# Tuning a helical minibinder against a DUF3781 protein

The target is a DUF3781 domain-containing protein from the Terrabacteria group, and the sequence used may be just one domain of it.

Target sequence: MKKLIENLDKLHTTELGKIRILRNLEIENTDVVGYCKTIIKDPLSTITEKGKNFYISKADITLTVNKHSYTIITAHKKK

Starting binder, 80 residues: MNAETKKALKLLAEMIDEFEYFFDSDEKEEKYKKEGKEVYEKVKKGELSPKEGIEKLLEIMEEGQEANIKEAEESEEEEQ

The site spans a helical patch on the target (Leu16, Ile19, Arg20, Arg23, Asn24), neighboring strands (including Lys50, Tyr55, Ile73, Thr74 and His76), and the Gly51–Lys52 loop. The binder meets it with helix 1, the following loop and helix 3. All structures and binding effects here come from computation, not experiment.

## 1. F22N/E62T/A72I

Carrying F22N/E62T/A72I, the binder is predicted to bind less well than the starting design. Originally, Phe22 in helix 1 rests on target Ile73 and Thr74. In helix 3, Glu62 hydrogen-bonds to target Asn24, and Ala72 lies against target Lys50 and Tyr55. The mutant has no reliable pose, so lost aromatic packing, shorter reach and crowding are only possibilities.

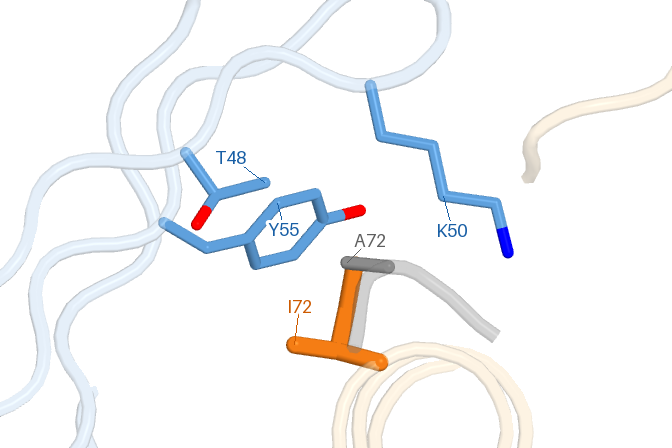
A72I near target Thr48, Lys50 and Tyr55, with the old side chain gray, the new one orange and target residues blue. These views use one predicted model apiece and draw its polar contacts as dashes; some don't hold up in repeat predictions, and the text doesn't count them.

## 2. Q65R/A72G

Q65R/A72G appears strongly detrimental to predicted binding. The binder's Gln65, in helix 3, hydrogen-bonds to target Thr64 and touches Thr74. Arginine brings length and positive charge to an already basic site, while glycine removes Ala72's methyl group and tends to destabilize helices. Either could matter, but the mutant cannot be placed with confidence.

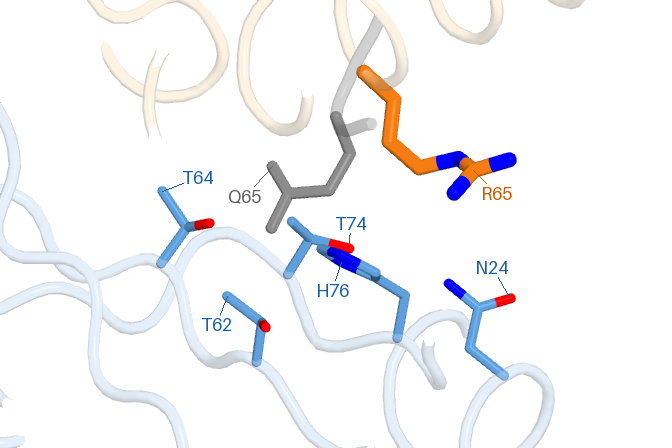
Q65R with target Asn24, Thr62, Thr64, Thr74 and His76.

## 3. E18A/E20D/F22I

With E18A/E20D/F22I, predicted affinity falls sharply. In helix 1, Glu18 touches target Leu16 and forms a salt bridge with Arg20, while the binder's Glu20 makes a backbone hydrogen bond to target Lys52. Alanine cannot keep that bridge, and isoleucine reshapes the packing at position 22. No dependable pose shows which matters.

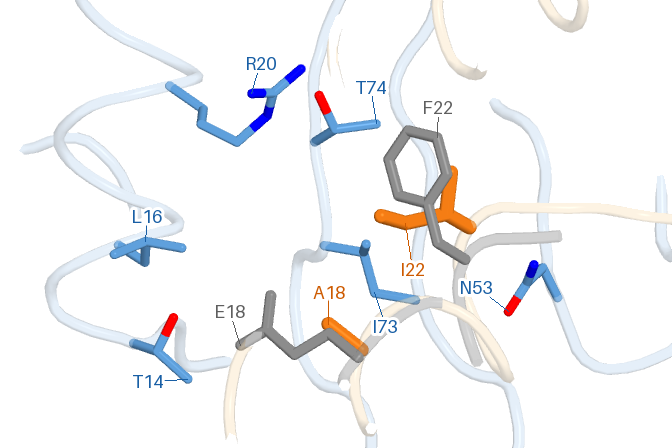
F22I and E18A among target Leu16, Arg20, Ile73 and Thr74.

## 4. F22R/E66R

Carrying F22R/E66R, the binder is predicted to be much weaker. Arginines replace Phe22 and helix 3's Glu66, which leans on target His76. The docking becomes uncertain, plausibly because the added positive charge is repelled by basic target residues such as Arg20.

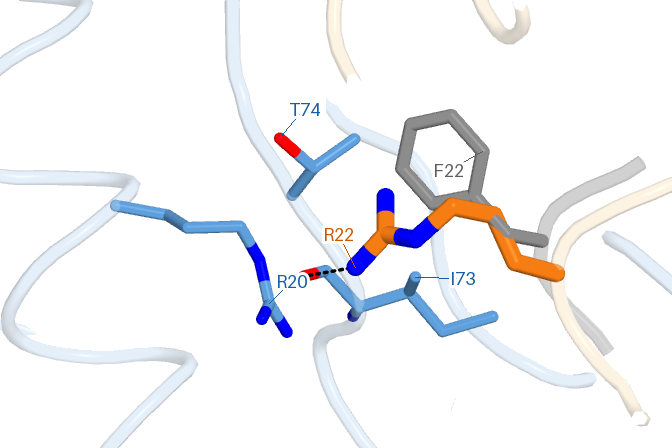
F22R beside target Arg20, Ile73 and Thr74.

## 5. E20Q/F22E

E20Q/F22E appears beneficial to predicted binding and becomes the working design. The binder's Gln20 keeps the backbone bond to target Lys52. Glu22 still touches target Ile73, gives up Thr74, and takes over the Arg20 salt bridge from the binder's Glu18. Binder Leu58 also settles against target Arg23. Glutamate may suit position 22 because its methylene groups can pack while its tip pairs with arginine, though neither change is tested alone.

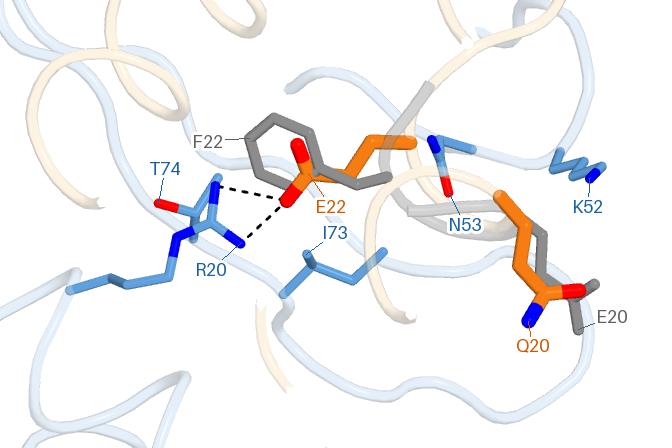
F22E and E20Q with target Arg20, Lys52, Asn53 and Ile73.

## 6. E22T/E62K/E71L

For E22T/E62K/E71L, predicted affinity drops far below the working design's, and no trustworthy pose emerges. Threonine cannot keep Glu22's salt bridge to target Arg20. The binder's Glu62 only grazes target Arg23, Asn24 and His76 at this stage, but lysine there may be repelled. Glu71, in helix 3, has little contact with target Lys50 to lose.

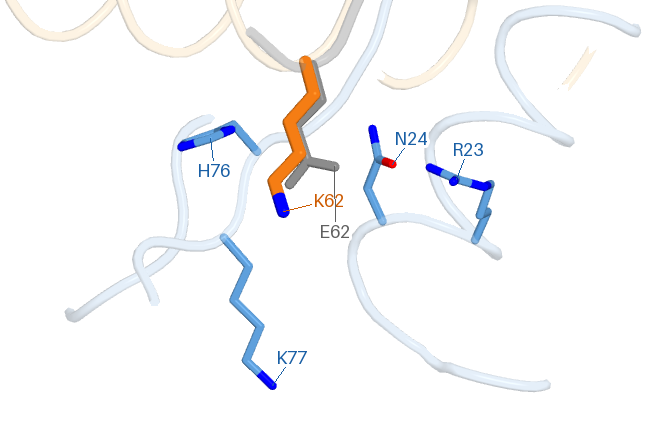
E62K, laid onto the earlier design's pose, near target Arg23, Asn24, His76 and Lys77.

## 7. L58F/Q65T/K70E

Carrying L58F/Q65T/K70E, the binder improves in predicted binding, and this becomes the working design. All three changes lie in helix 3. Phe58 extends leucine's contact with target Arg23 to Ile19, as a broader hydrophobic side chain can. Thr65 trades glutamine's contacts with target Thr64 and Thr74 for a hydrogen bond to Arg20. Position 70 makes no lasting contact either way, although glutamate may help the overall charge. Binder Glu22 also gains a backbone bond to target Asn53.

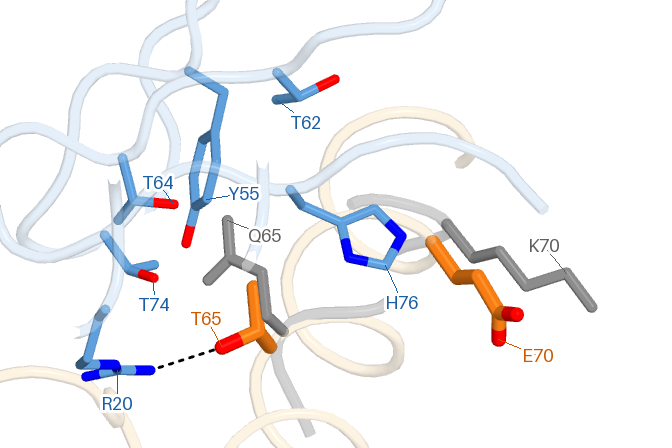
Q65T and K70E with target Arg20, Thr64, Thr74 and His76.

## 8. Y21V/E35K

Y21V/E35K appears favorable for predicted binding and is carried forward. Tyr21, in helix 1, has come to only brush the target. Valine packs on target Ile73 and makes a backbone hydrogen bond to Lys52, so the smaller side chain may let the backbones approach. Binder Thr65 gains contact with target His76. Position 35, in helix 2, stays off the interface.

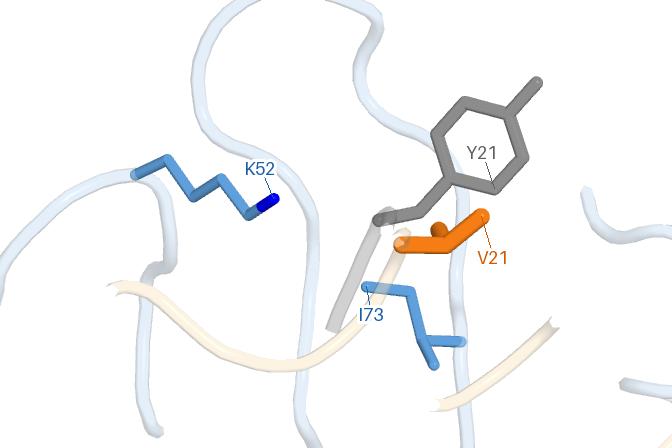
Y21V beside target Lys52 and Ile73.

## 9. M15A/E22N/N68I

M15A/E22N/N68I sends predicted affinity steeply down. In the working design, Met15 in helix 1 covers target Leu16, and Asn68 in helix 3 rests on target Tyr55. Alanine offers less hydrophobic surface, isoleucine adds branching, and neutral Asn22 cannot form the salt bridge to target Arg20. With the pose unresolved, the causes cannot be separated.

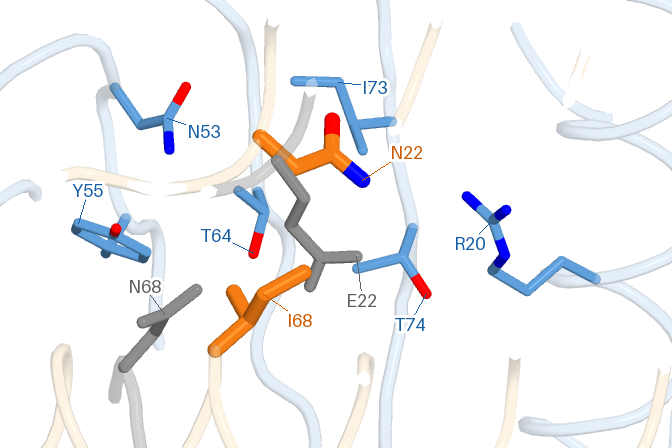
E22N and N68I with target Arg20, Asn53, Tyr55 and Ile73.

## 10. F58Y/E71T/E76K

Carrying F58Y/E71T/E76K, the binder is greatly impaired in predicted binding. Tyr58 keeps target Arg20 and Arg23 and hydrogen-bonds to Asn24, but leaves the hydrophobic Ile19. Thr71 packs on target Lys50. Late in helix 3, Lys76 touches target Thr46 in place of glutamate's hydrogen bond to Thr48. Binder Val21 and Phe23 also lose their backbone bonds to target Lys52, and the new contacts apparently fail to compensate.

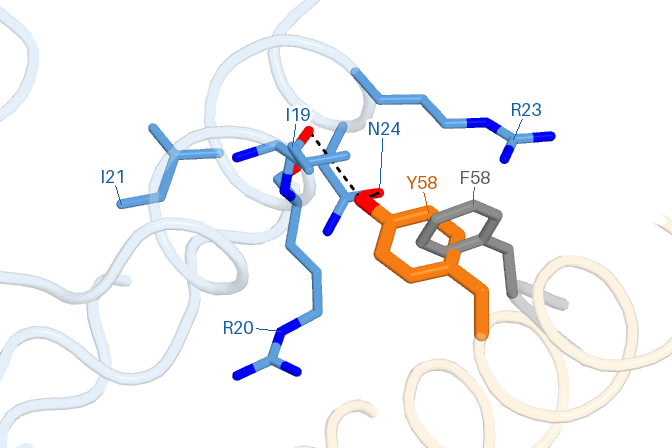
F58Y among target Ile19, Arg20, Arg23 and Asn24.

## 11. E18F/D24R/S75A

E18F/D24R/S75A appears very damaging to predicted binding. Phe18 spreads over target Thr14, Leu16, Gly17 and Ile73, but forfeits the Arg20 salt bridge that Glu18 has regained. The binder's loop residue Asp24 touches target Gly51 and bonds to the Lys52 backbone, whereas arginine merely skims Tyr55. Ala75, in helix 3, packs on target Lys50 and Tyr55 without serine's hydrogen bond to Lys50. The binder shifts and loses backbone bonds to target Lys52 and Asn53, suggesting that the extra packing comes at the cost of alignment.

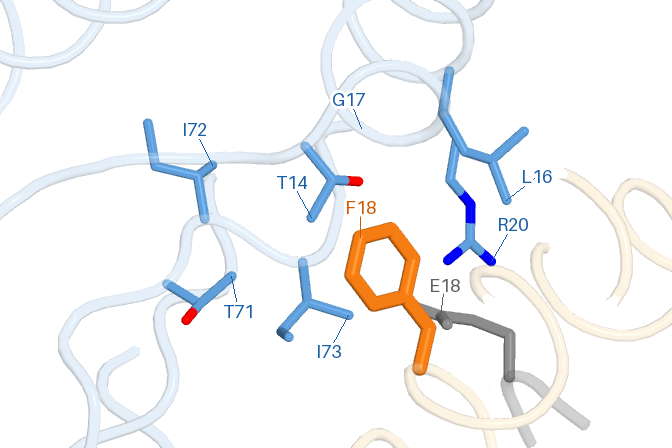
E18F against target Thr14, Leu16, Gly17 and Ile73.

## 12. D24Q/T65S/E66D

With D24Q/T65S/E66D, predicted affinity is much lower. The longer Gln24 leaves target Gly51 and Lys52 to hydrogen-bond with Tyr55 and the Lys50 backbone. Ser65 keeps the bond to target Arg20 but, lacking threonine's methyl, loses the packing on Thr74 and His76. Asp66 hydrogen-bonds to target His76 instead of resting on it. The lost packing may contribute, as may the loss of binder Gln20's backbone bond to target Lys52.

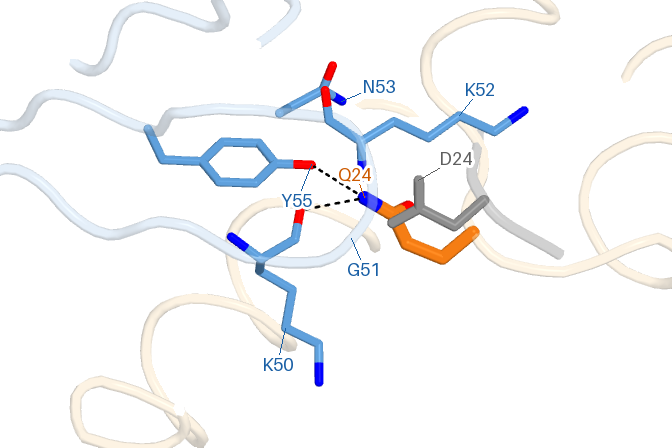
D24Q with target Lys50, Gly51, Lys52 and Tyr55.

## 13. Q20E/E55Y

Carrying Q20E/E55Y, the binder is expected to bind far less well. Position 20 keeps its backbone bond to target Lys52, though neighboring Val21 loses its own. In helix 3, tyrosine replaces Glu55's salt bridge to target Arg23 with a glancing touch. That lost charge pair is a plausible cause, but is not isolated.

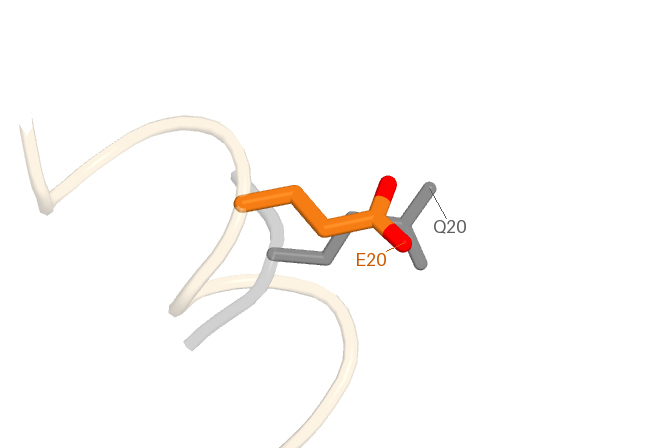
Q20E, with no target residue close enough to be drawn.

## 14. M15V/A72D

M15V/A72D appears highly unfavorable for predicted binding, and the binder's placement is unclear. Valine may be too short to match Met15's reach to target Leu16. Aspartate puts a charge where Ala72 fits against target Lys50 and Tyr55, and the nearby lysine need not repay the cost of shedding its water.

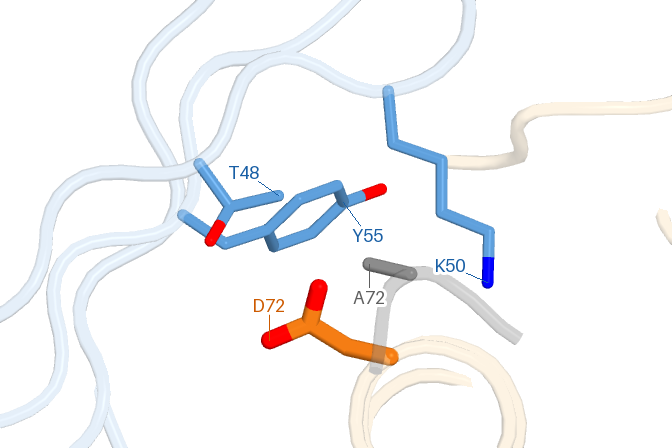
A72D near target Thr48, Lys50 and Tyr55.

## 15. E62L/E66N

For E62L/E66N, predicted affinity plunges and no convincing pose remains. The binder's Glu62 now forms a salt bridge with target Arg20 and hydrogen-bonds to Asn24 and His76, none of which a leucine side chain can do. Replacing Glu66, beside target His76, removes another negative charge, which probably adds to the mismatch.

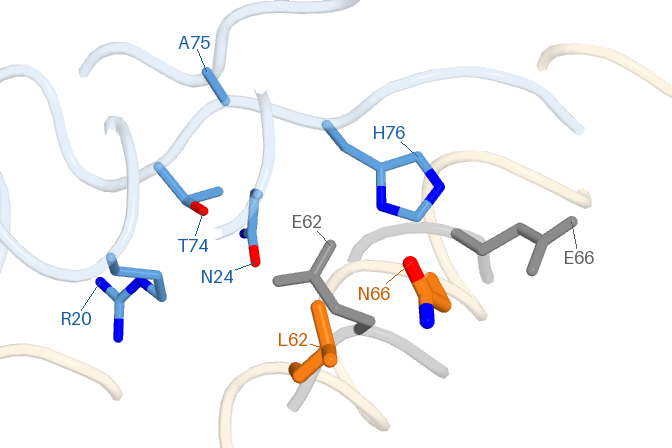
E62L and E66N near target Arg20, Asn24 and His76.

## 16. D24Q/E76H

Carrying D24Q/E76H, the binder is much worse in predicted binding. Gln24 again swaps target Gly51 and Lys52 for Lys50 and Tyr55. The histidine at binder position 76 touches target Thr48 without glutamate's hydrogen bond. Both D24Q mutants fare badly, which casts suspicion on that change, although each carries others.

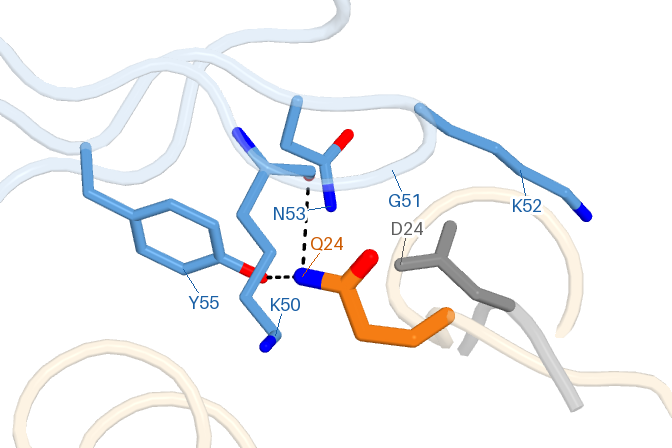
D24Q alongside target Lys50, Gly51, Lys52 and Tyr55.

## 17. E14A/D24V/F58H

E14A/D24V/F58H appears severely detrimental to predicted binding. Position 14, in helix 1, only brushes target Leu16 either way. Val24 loses aspartate's bond to the target Lys52 backbone. The smaller, more polar His58 keeps target Arg23 but lets go of Ile19 and Arg20. Binder Glu29 gains a salt bridge to target Lys52, apparently too little to offset these losses and that of Glu22's bridge to Arg20.

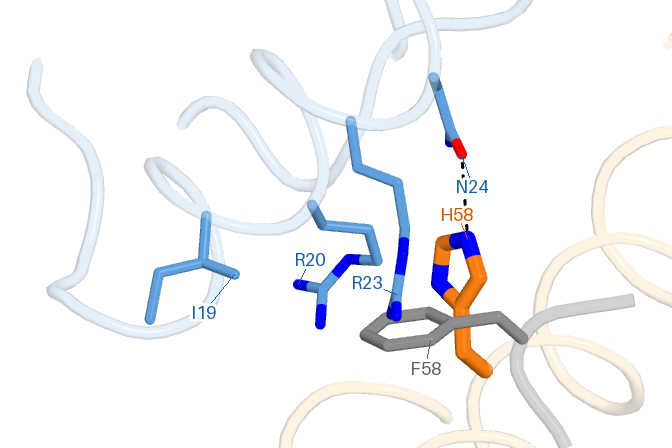
F58H with target Ile19, Arg20, Arg23 and Asn24.

## 18. F23M/E62D/A67E

With F23M/E62D/A67E, predicted affinity rises, and the changes are kept. Met23, in the binder's loop, preserves the backbone bond to target Lys52. The shorter Asp62 switches its salt bridge from target Arg20 to Arg23, keeping the bond to Asn24 but not His76. This may spread the binder's acids better across the arginines. Position 67, in helix 3, has no stable contact before or after, and binder Asp24 loses its bond to the target Lys52 backbone, so contacts alone do not settle why the mutant gains.

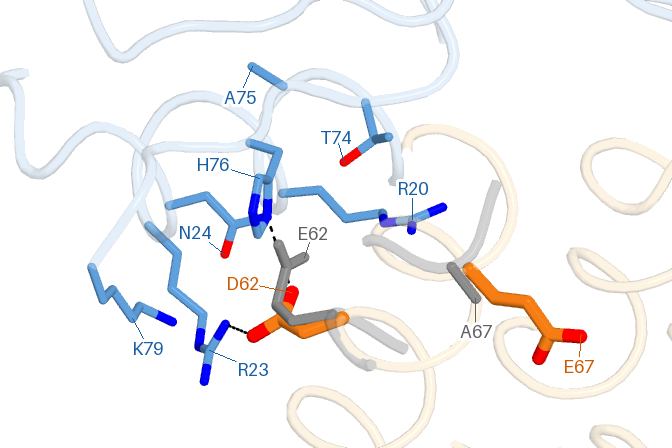
E62D and A67E with target Arg20, Arg23, Asn24 and His76.

## The resulting design

Mutant 18 is the best overall, with a confidently modelled interface and far better predicted binding than the start. It carries E20Q/Y21V/F22E/F23M/E35K/L58F/E62D/Q65T/A67E/K70E.

Final sequence: MNAETKKALKLLAEMIDEFQVEMDSDEKEEKYKKKGKEVYEKVKKGELSPKEGIEKLFEIMDEGTEENIEEAEESEEEEQ

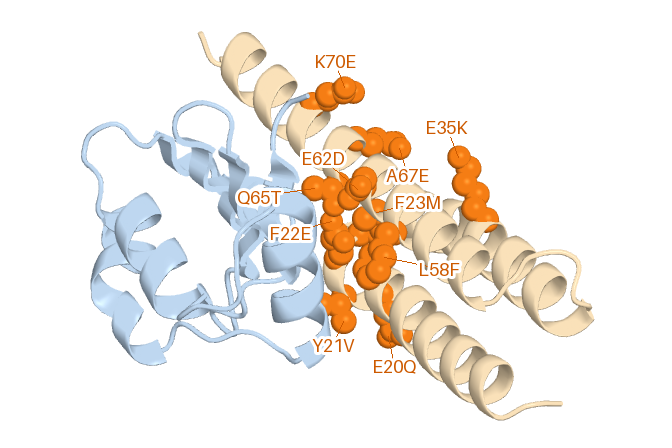
The final complex, with the target pale blue, the binder pale orange and side chains that differ from the start as orange spheres.

## What this target wants

Every mutant combines changes, so these preferences are inferences. The predictions favor acids facing the target's arginines: Glu22 for Arg20, and Glu55 and Asp62 for Arg23. They also favor backbone hydrogen bonds from binder positions 20–23 to target Lys52 and Asn53, with a compact valine at 21 and aspartate at 24.

For packing, they favor Met15 on target Leu16, Phe58 across Ile19 and both arginines, and Thr65 bonding to Arg20 while touching Thr74 and His76. Further along helix 3, they favor keeping Ala72 against target Lys50 and Tyr55, with Ser75 and Glu76 hydrogen-bonding to Lys50 and Thr48.

They disfavor removing the interface acids, adding positive charge facing the site, shortening Met15, replacing Ala72, or putting a more polar ring at 58. New contacts tend not to pay when the backbone pairing with the target's Lys52 loop is disturbed.